User: Which part of the target does this binder cover, and what is the target?

Model: The target is ThsB, a TIR-like domain protein from the bacterial Thoeris system, which defends against phages. The binder is a 77-residue minibinder that lays two helices across a mixed surface: a helix with charged side chains, the exposed backbone of a strand, and a loop rich in aromatic and greasy residues. The poses and binding effects discussed here are all computed; none has been measured in a laboratory.

User: These are the sequences I'm starting from.
Target: MRTSKNYDLFVTHAWRFHEDWTKFTELMDKVPRLLWRNFSLPWHDPAISPNTEAGGRFIRSSLESQIIPAHVVVLLAGVYEIRSARLWVDMEVEMAKKHNKPIVGMPAINKGTIPDELMALCDASSQWDAAQLIATIDQVRSLPRYAPQPSHR
Starting binder: GFSPDEEEEIKERSKKRIIGEAEDHMKKRNELLEESEFSKKEKRKIKRRYLEDAKEFFEEMGIDPKHAEEMYKRHMQ

Computed backbone of the complex, before any changes:
């Protein structure tokens, strides 16, 4: 077993509010020798509508391809507080739950709390502090319901 | 907290990470799009719009948008 931990993350986003996503990246990159990746990028393709069958299937396939390899989903409340982003929030959370991924919430950068509605979607929350965030991620991914299961085929 | 030099090093590390992650994302996006039920005309429109969005994102991050053009040529043409 390796003695260092990898942090493979899906950090939530919407096209309108990528500043918190960038700040998340910088927060993590301040930590020396941290092995981490983010499988999400905060841009969208307006030519694909989630309201059509084909568009919805494509968007779901895209989200699955990004979420399945992640250890933990990080829900950025600042990204999800925009009324028009709720469809994206629901899809990302649905995929995280479908694939049994823990969700860690973080408040908007200039706020100290996560709205109760969003906190209900999360397993835990963390402030914008790298040590606290890493500890929270380690805690949630170690919960019995998220621990890797032995193969039983 | 960090000196101006240290802050610049962190920003440059983050930019390199974002470029690498964006290339991986673009490769996977193209695989999914080519396997999708969209028409050839729709796929071209989607790819062009994706390129424009990637360029805008890179500009906002202070990353040369030519990276997006180069990735597009490698993975989505």
């Amino acid at each position: 077993m390796r003695t260092s931990k990898n942090y493979d993350l899906f950090v939530t986003h919407a096209w309108r509010f990528h500043e918190d996503w960038t700040k998340f990246t910088e927060l993590m990159d301040k930590v020396p020798r941290l092995l981490w990746r983010n499988f999400s990028l905060p841009w969208h393709d307006p030519a694909i509508s989630p309201n059509t069958e084909a568009g919805g299937r494509f968007i779901r396939s895209s989200l699955e391809s990004q979420i399945i390899p992640a250890h933990v989903v990080v829900l950025l409340a600042g990204v999800y507080e925009i009324r028009s982003a709720r469809l994206w929030v629901d899809m990302e959370v649905e995929m995280a739950k479908k694939h049994n991924k823990p969700i860690v919430g973080m408040p908007a950068i200039n706020k100290g709390t996560i709205p109760d509605e969003l906190m209900a979607l999360c397993d835990a929350s963390s402030q914008w502090d790298a040590a606290q965030l890493i500890a929270t991620i380690d805690q949630v991914r170690s919960l019995p319901r998220y621990a890797p299961q032995p193969s039983h085929r | 907290g960090f000196s101006p030099d240290e802050e610049e090093e962190i920003k440059e590390r983050s930019k390199k990470r974002i470029i690498g992650e964006a290339e991986d994302h673009m490769k996977k996006r193209n695989e999914l799009l080519e396997e999708s039920e969209f028409s050839k005309k729709e796929k071209r429109k989607i790819k062009r719009r994706y390129l424009e969005d990637a360029k805008e994102f890179f500009e906002e991050m202070g990353i040369d948008p030519k990276h997006a053009e180069e990735m597009y040529k490698r993975h989505m043409q």
How does the starting design sit on that surface?

Model: In the model, the binder's first helix runs past the target's Asp29, Trp36 and Asn38 towards Phe58. Its second helix covers the loop around the target's Trp43. The loop between the helices rests near the target's Ala54, Arg57 and Phe58. This design is the first baseline.

User: Take tyrosine in place of Asp24 together with glutamine in place of Arg29, both on the first helix. Does that leave the binder binding the target better or worse than the baseline?

Model: Worse, by prediction, so the baseline stays. Arg29 starts with a salt bridge to the target's Asp45 and packing on Phe58. Gln29 instead packs on the target's Leu41 and Ser65, and the whole pose changes. Residue 24 has no steady target contact before or after. Losing the charge pairing may contribute, but the two edits are not separated here.

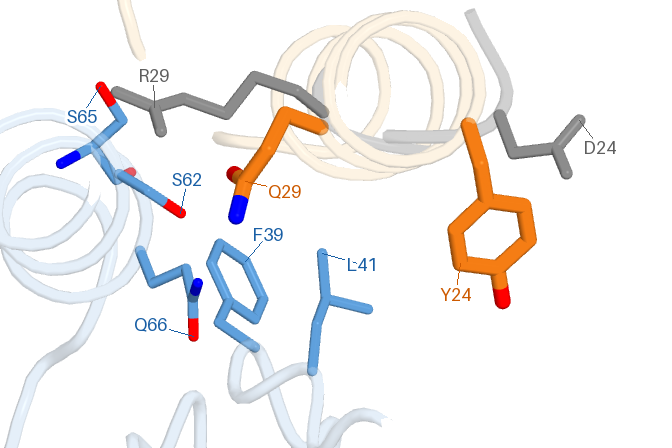
Tyrosine in place of Asp24 and glutamine in place of Arg29, with the old side chains in gray (old binder laid onto the new pose), the new ones in orange, and target residues including Leu41, Ser62 and Ser65 in blue. Dashes in these pictures mark polar contacts in a single prediction; the text follows the consensus of the predictions, so the two can differ.

User: Next, glycine in place of Asn30 on the first helix, with arginine in place of Asp53 on the second. Is binding gained or reduced?

Model: Gained, according to the model, and this design becomes the baseline. Asp53 packs on the target's Trp43 but sits close to Asp45, which carries the same negative charge. Arg53 keeps the packing and removes that clash of charge, a likely source of the gain. Residue 30 touches nothing steadily in either version, so its share is unknown.

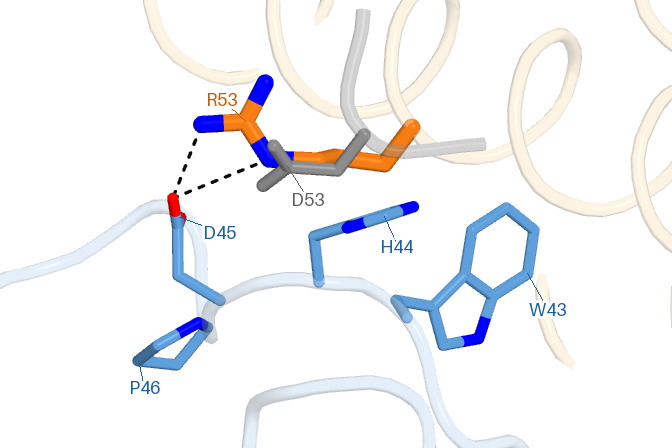
Arginine in place of Asp53, near the target's Trp43, His44 and Asp45.

User: Give me a call on histidine in place of Arg29: keep, cut, or indifferent?

Model: Indifferent; predicted binding is about flat, and the baseline stands. In this baseline, Arg29 packs on the target's Phe58 and Ser62 and hydrogen-bonds to Ser62. His29 keeps only the Phe58 packing. The lost contacts seem to matter little, perhaps because an aromatic ring still suits Phe58.

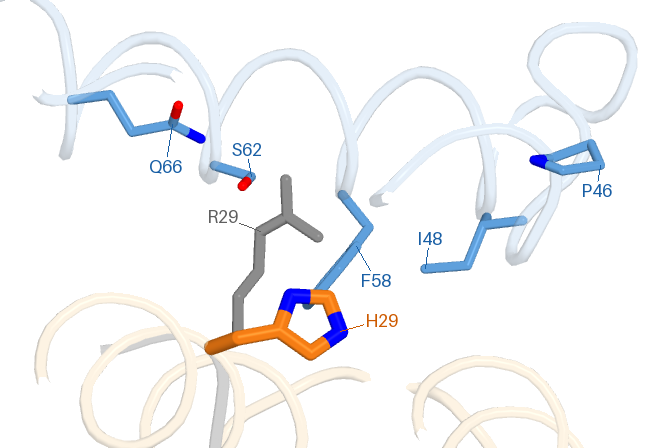
Histidine in place of Arg29, near the target's Phe58 and Ser62.

User: Does tyrosine in place of Arg17, on the first helix, combined with aspartate in place of Glu37, in the loop, weaken the interaction between the binder and the target?

Model: Yes, it is predicted to weaken it greatly, so neither edit is carried forward. In the baseline, Arg17 forms a salt bridge with the target's Asp29 and packs on Trp36, while Glu37 pairs with the target's Arg57 and packs on Ala54. With both changed, the model settles on no dependable pose, so there are no new contacts to interpret. Tyrosine does lack the charge that Asp29 was paired with, but this design alone cannot divide the blame.

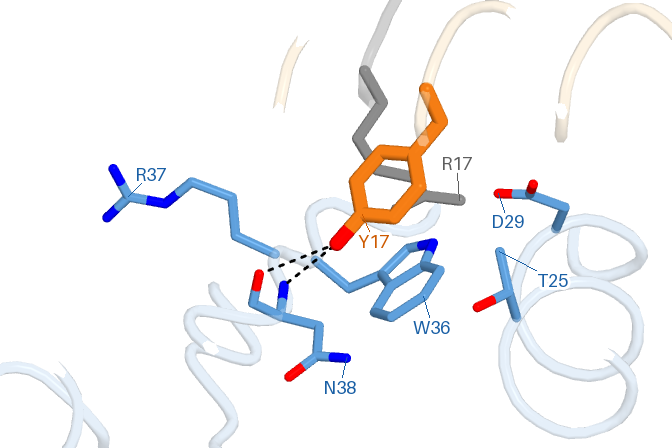
Tyrosine in place of Arg17, near the target's Asp29, Trp36 and Asn38.

User: Gain, loss or no change from aspartate in place of Glu56 on the second helix?

Model: No change of note is predicted, and the baseline stays. Neither side chain holds a steady contact with the target. The edit also keeps the negative charge and only shortens the side chain, so there is little for it to disturb.

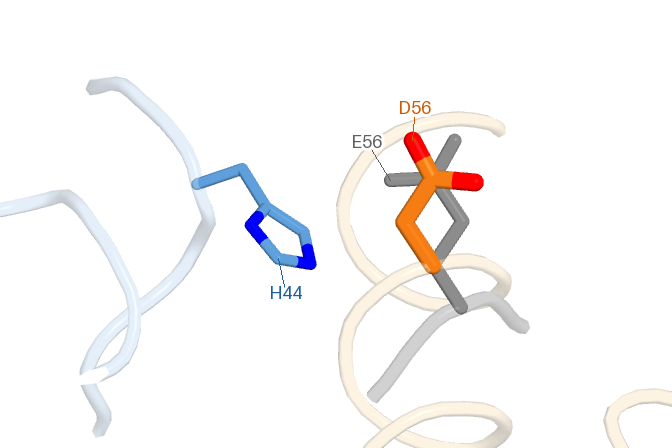
Aspartate in place of Glu56, with the target's His44.

User: True or false: tyrosine in place of Glu37 strengthens binding to the target.

Model: False; predicted binding is essentially unchanged, and the baseline remains. Glu37 gives up its salt bridge with the target's Arg57 and its packing on Ala54, while Tyr37 packs on Arg57 instead. That packing may make up for the lost charge pairing.

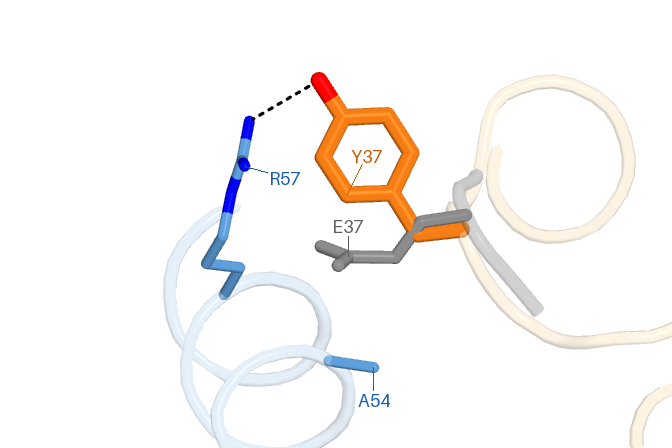
Tyrosine in place of Glu37, near the target's Ala54 and Arg57.

User: What about leucine in place of His25, on the first helix, with tryptophan in place of Glu37? Is the binder better or worse than the baseline at binding the target?

Model: Neither; the two are predicted to bind about equally, so the baseline holds. His25 packs on the target's Leu41 and Gln66 and hydrogen-bonds to Gln66. Leu25 loses the hydrogen bond but adds packing on Trp43, and Trp37 packs on Arg57 much as tyrosine did. Greasy contact may be offsetting lost polar contact, though the pair is only tested together.

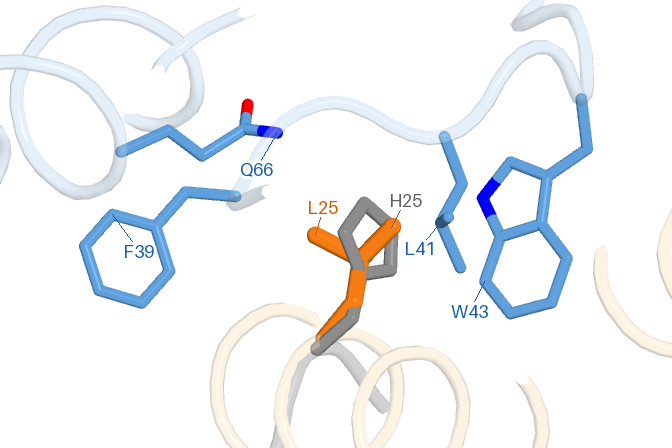
Leucine in place of His25, near the target's Leu41, Trp43 and Gln66.

User: Now glutamine in place of Arg29 by itself, on the current baseline. Is binding gained or reduced?

Model: Gained, by prediction, and this design becomes the new baseline. Arg29 packs on the target's Phe58 and Ser62 and hydrogen-bonds to Ser62. Gln29 gives up Phe58 but hydrogen-bonds to both Ser62 and Ser65, and a neutral polar side chain plausibly suits that pair of serines. Nearby, Arg53 also picks up a hydrogen bond to the backbone of the target's His44. The same substitution was part of a losing pair earlier, so its value may depend on its surroundings.

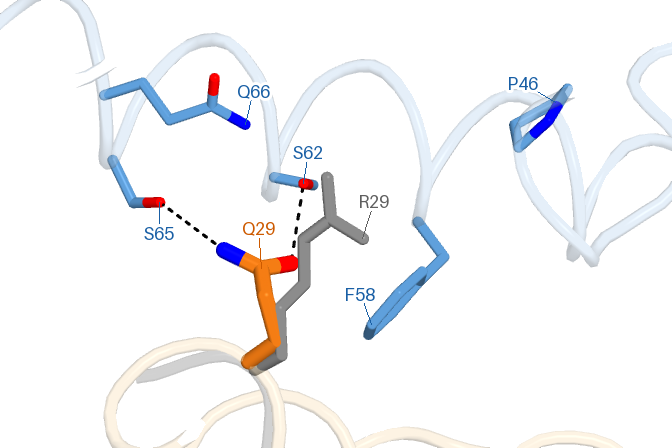
Glutamine in place of Arg29, near the target's Phe58, Ser62 and Ser65.

User: Glutamine in place of Glu60, on the second helix: keep, cut, or indifferent?

Model: Indifferent; the model puts binding level with the baseline, which stays. Both side chains pack on the target's Phe17. The edit removes a charge but barely alters size, and that charge has no partner in the listed contacts.

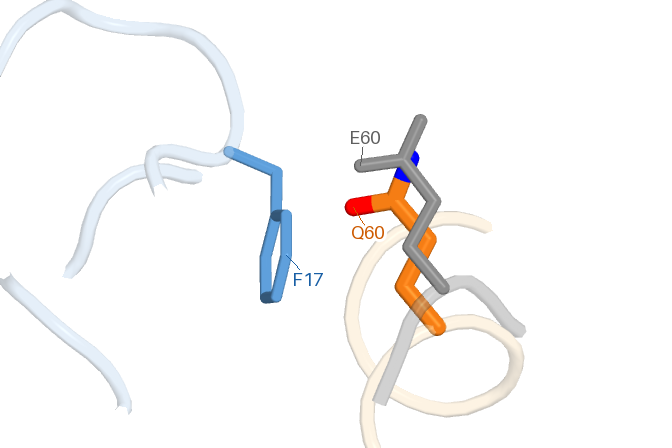
Glutamine in place of Glu60, near the target's Phe17.

User: Does aspartate in place of Glu37, along with aspartate in place of Arg53, weaken the interaction?

Model: Yes, by a wide margin in the prediction, so the baseline is kept. Arg53 packs on the target's Trp43, His44 and Asp45, pairs with Asp45 and hydrogen-bonds to the backbone of His44. In the new, different pose, Asp53 only packs on Ser61, while Asp37 pairs with the target's Arg37 instead of Arg57. Restoring a negative charge at 53 probably disfavors the old position beside Asp45, but the edits are not tested apart.

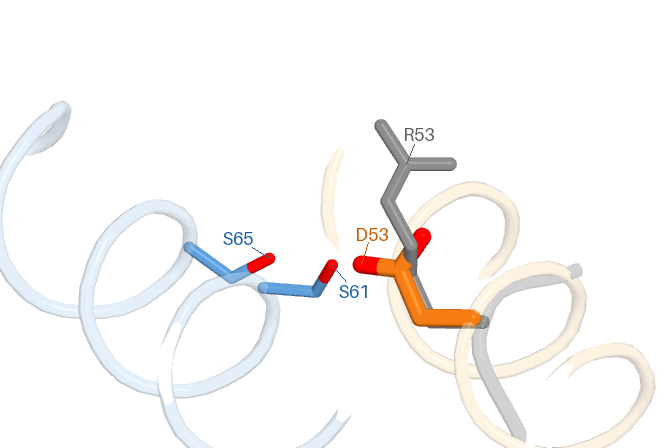
Aspartate in place of Arg53, with the old binder laid onto the new pose, near the target's Ser61 and Ser65.

User: Gain, loss or no change from glutamine in place of Arg49 plus leucine in place of Arg53, both on the second helix?

Model: Loss, by prediction, and the baseline stands. Arg49 hydrogen-bonds to the backbone of the target's Ala47 and packs on it; Gln49 makes no steady contact. Leu53 cannot form a salt bridge with Asp45 and packs on Arg57 in a shifted pose. Two anchoring arginines go at once, so the cost of each is unknown.

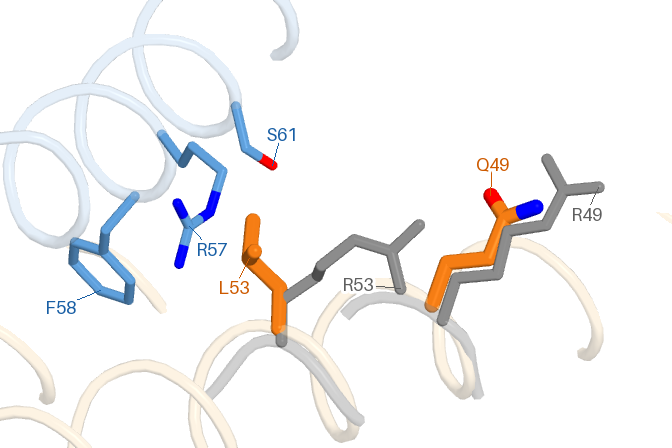
Leucine in place of Arg53 and glutamine in place of Arg49, with the old binder laid onto the new pose, near the target's Arg57, Phe58 and Ser61.

User: True or false: leucine in place of Phe57, on the second helix, strengthens binding.

Model: False; binding is predicted to stay about the same, and the baseline is unchanged. Phe57 packs on the target's Trp21, Leu41, Pro42 and Trp43. Leu57 keeps Leu41 and Pro42, loses both tryptophans and adds Phe17. A smaller greasy side chain still seems to serve this greasy pocket.

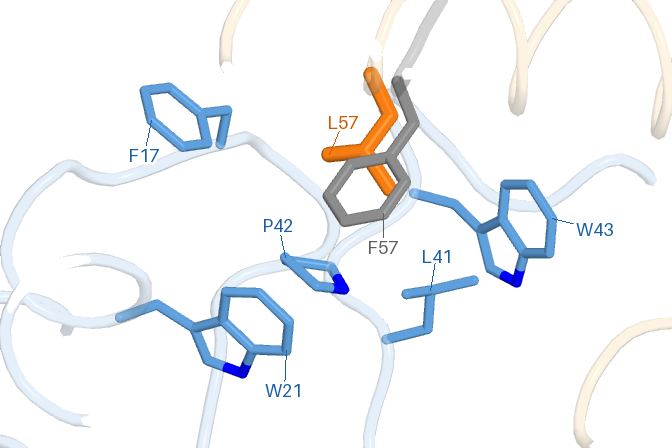
Leucine in place of Phe57, near the target's Phe17, Trp21, Leu41 and Trp43.

User: With methionine in place of Tyr50 and alanine in place of Glu56, both on the second helix, does the binder bind better or worse than the baseline?

Model: Neither; the prediction has them about equal, so the baseline remains. Tyr50 packs on the target's Trp43 and hydrogen-bonds to it, whereas Met50 packs on Phe58. Glu56 has only a fleeting contact with His44, and Ala56 has none. Methionine may compensate by finding another greasy partner, though the pair was not split.

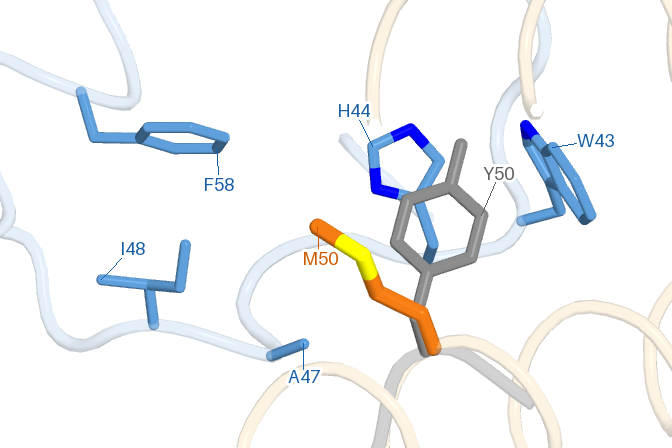
Methionine in place of Tyr50, near the target's Trp43 and Phe58.

User: Lysine in place of Arg13 and isoleucine in place of Ala22, both on the first helix: is binding gained or reduced?

Model: Reduced, and heavily, in the model; the baseline stays. Arg13 hydrogen-bonds to the backbone of the target's Asp29 and packs on that residue, while Lys13 has no steady contact despite keeping the positive charge. Ala22 packs on Leu41, but the larger Ile22 packs on Ile48 and Phe58 as the pose shifts. The added bulk may force that shift, but the loss at 13 could matter too.

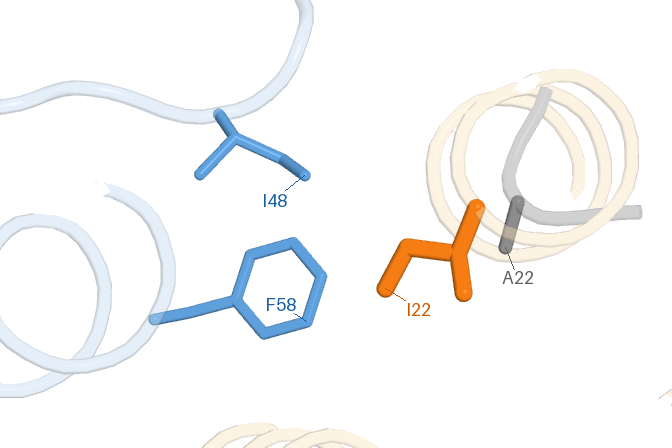
Isoleucine in place of Ala22, with the old binder laid onto the new pose, near the target's Ile48 and Phe58.

User: Tyrosine in place of Arg17 again, this time alone. Keep, cut, or indifferent?

Model: Cut; predicted binding is far worse, and the baseline holds. Arg17 pairs with the target's Asp29, packs on it and on Trp36, and hydrogen-bonds to the backbone of Trp36. Tyr17 packs on Thr25, Trp36 and Arg37 and hydrogen-bonds to the backbone of Asn38. It still has plenty of contacts, so the missing positive charge opposite Asp29 is the likeliest reason.

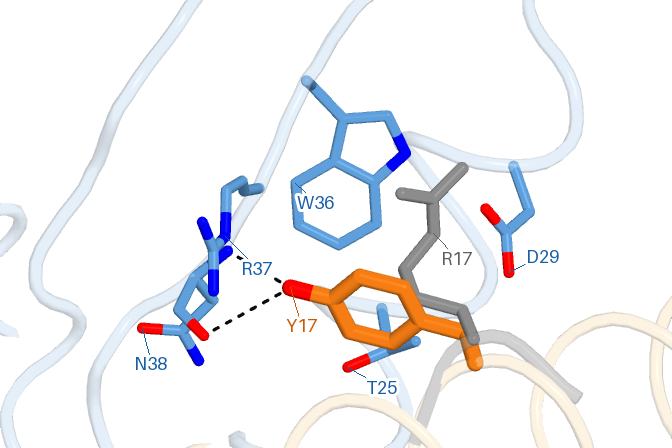
Tyrosine in place of Arg17 as a single edit, near the target's Thr25, Asp29, Trp36 and Arg37.

User: Does alanine in place of Arg17 weaken the interaction?

Model: Yes, severely, by prediction, so the baseline is retained. Ala17 has no charge and little reach, and it makes only a marginal contact with the target's Ala47. The pose shifts, and the binder's Phe2 and Ile10 lose their packing on the target's Lys30. This fits Arg17 acting as an anchor for that end of the helix.

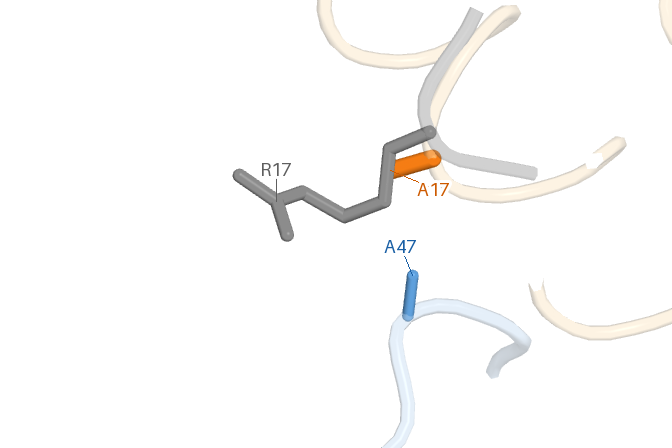
Alanine in place of Arg17, with the old binder laid onto the new pose, near the target's Ala47.

User: Gain, loss or no change from tryptophan in place of Leu33, near the end of the first helix?

Model: A large loss is predicted, and the baseline is unchanged. Leu33 packs on the target's Phe58. With Trp33, the model finds no pose it can rely on, so the contacts cannot explain the result. Tryptophan is much bulkier, and a lack of room is one possible reason.

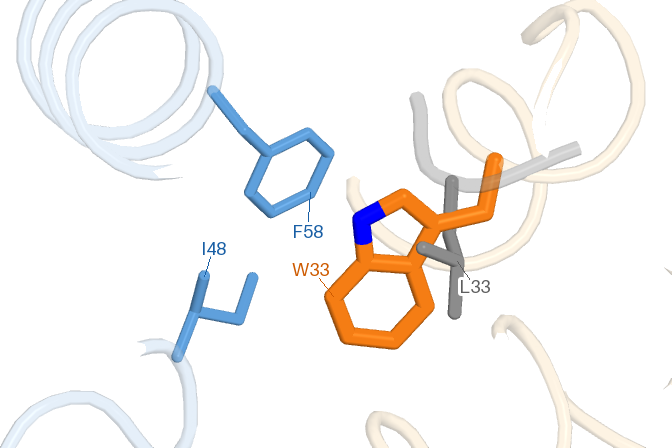
Tryptophan in place of Leu33, laid onto the earlier design's pose, near the target's Ile48 and Phe58.

User: Which design is the best overall?

Model: The best is the baseline with glycine at 30, arginine at 53 and glutamine at 29. It is predicted to bind far better than the starting design.
Final binder: GFSPDEEEEIKERSKKRIIGEAEDHMKKQGELLEESEFSKKEKRKIKRRYLERAKEFFEEMGIDPKHAEEMYKRHMQ

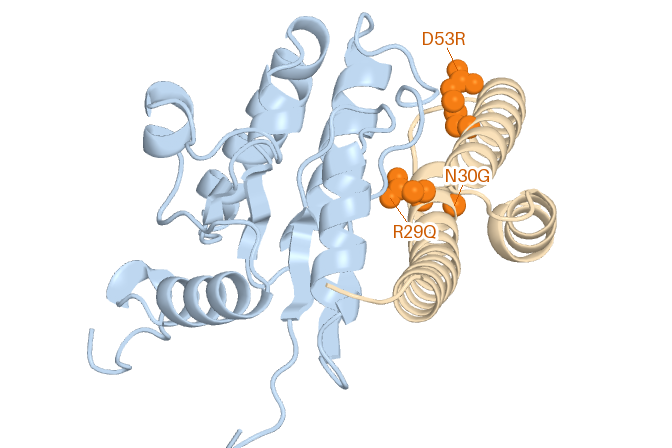
The whole final complex, with the target in pale blue, the binder in pale orange, and the side chains that differ from the start as orange spheres.

User: So what does this target want from a binder?

Model: Above all, the predictions favor arginine at 17, facing the target's Asp29 and Trp36. Tyrosine and alanine each fail badly there, so neither aromatic contact nor a small side chain replaces it.

At 53, beside the target's Asp45, they favor a positive charge. Aspartate and leucine both appear in losing designs, though always with a second edit. Arg49 and Arg13, which reach the target's backbone, are best kept, but their separate worth is untested.

At 29, near the target's Ser62 and Ser65, glutamine does best in the final setting, and arginine and histidine come out about level in the earlier one. At 33, leucine suits Phe58 and tryptophan is to be avoided. Extra bulk at 22 is a risk, not a proven fault.

Other positions look forgiving. Phenylalanine or leucine serves at 57, facing the greasy loop. Position 37 accepts tyrosine alone, and tryptophan alongside leucine at 25; aspartate there appears only in losing pairs, so its own effect is unclear. Position 50 accepts methionine alongside alanine at 56. Positions 56 and 60, with few contacts to lose, tolerate modest changes. The predictions favor securing the charged anchors first, then fitting polar side chains to the serines and greasy ones to the aromatic loop.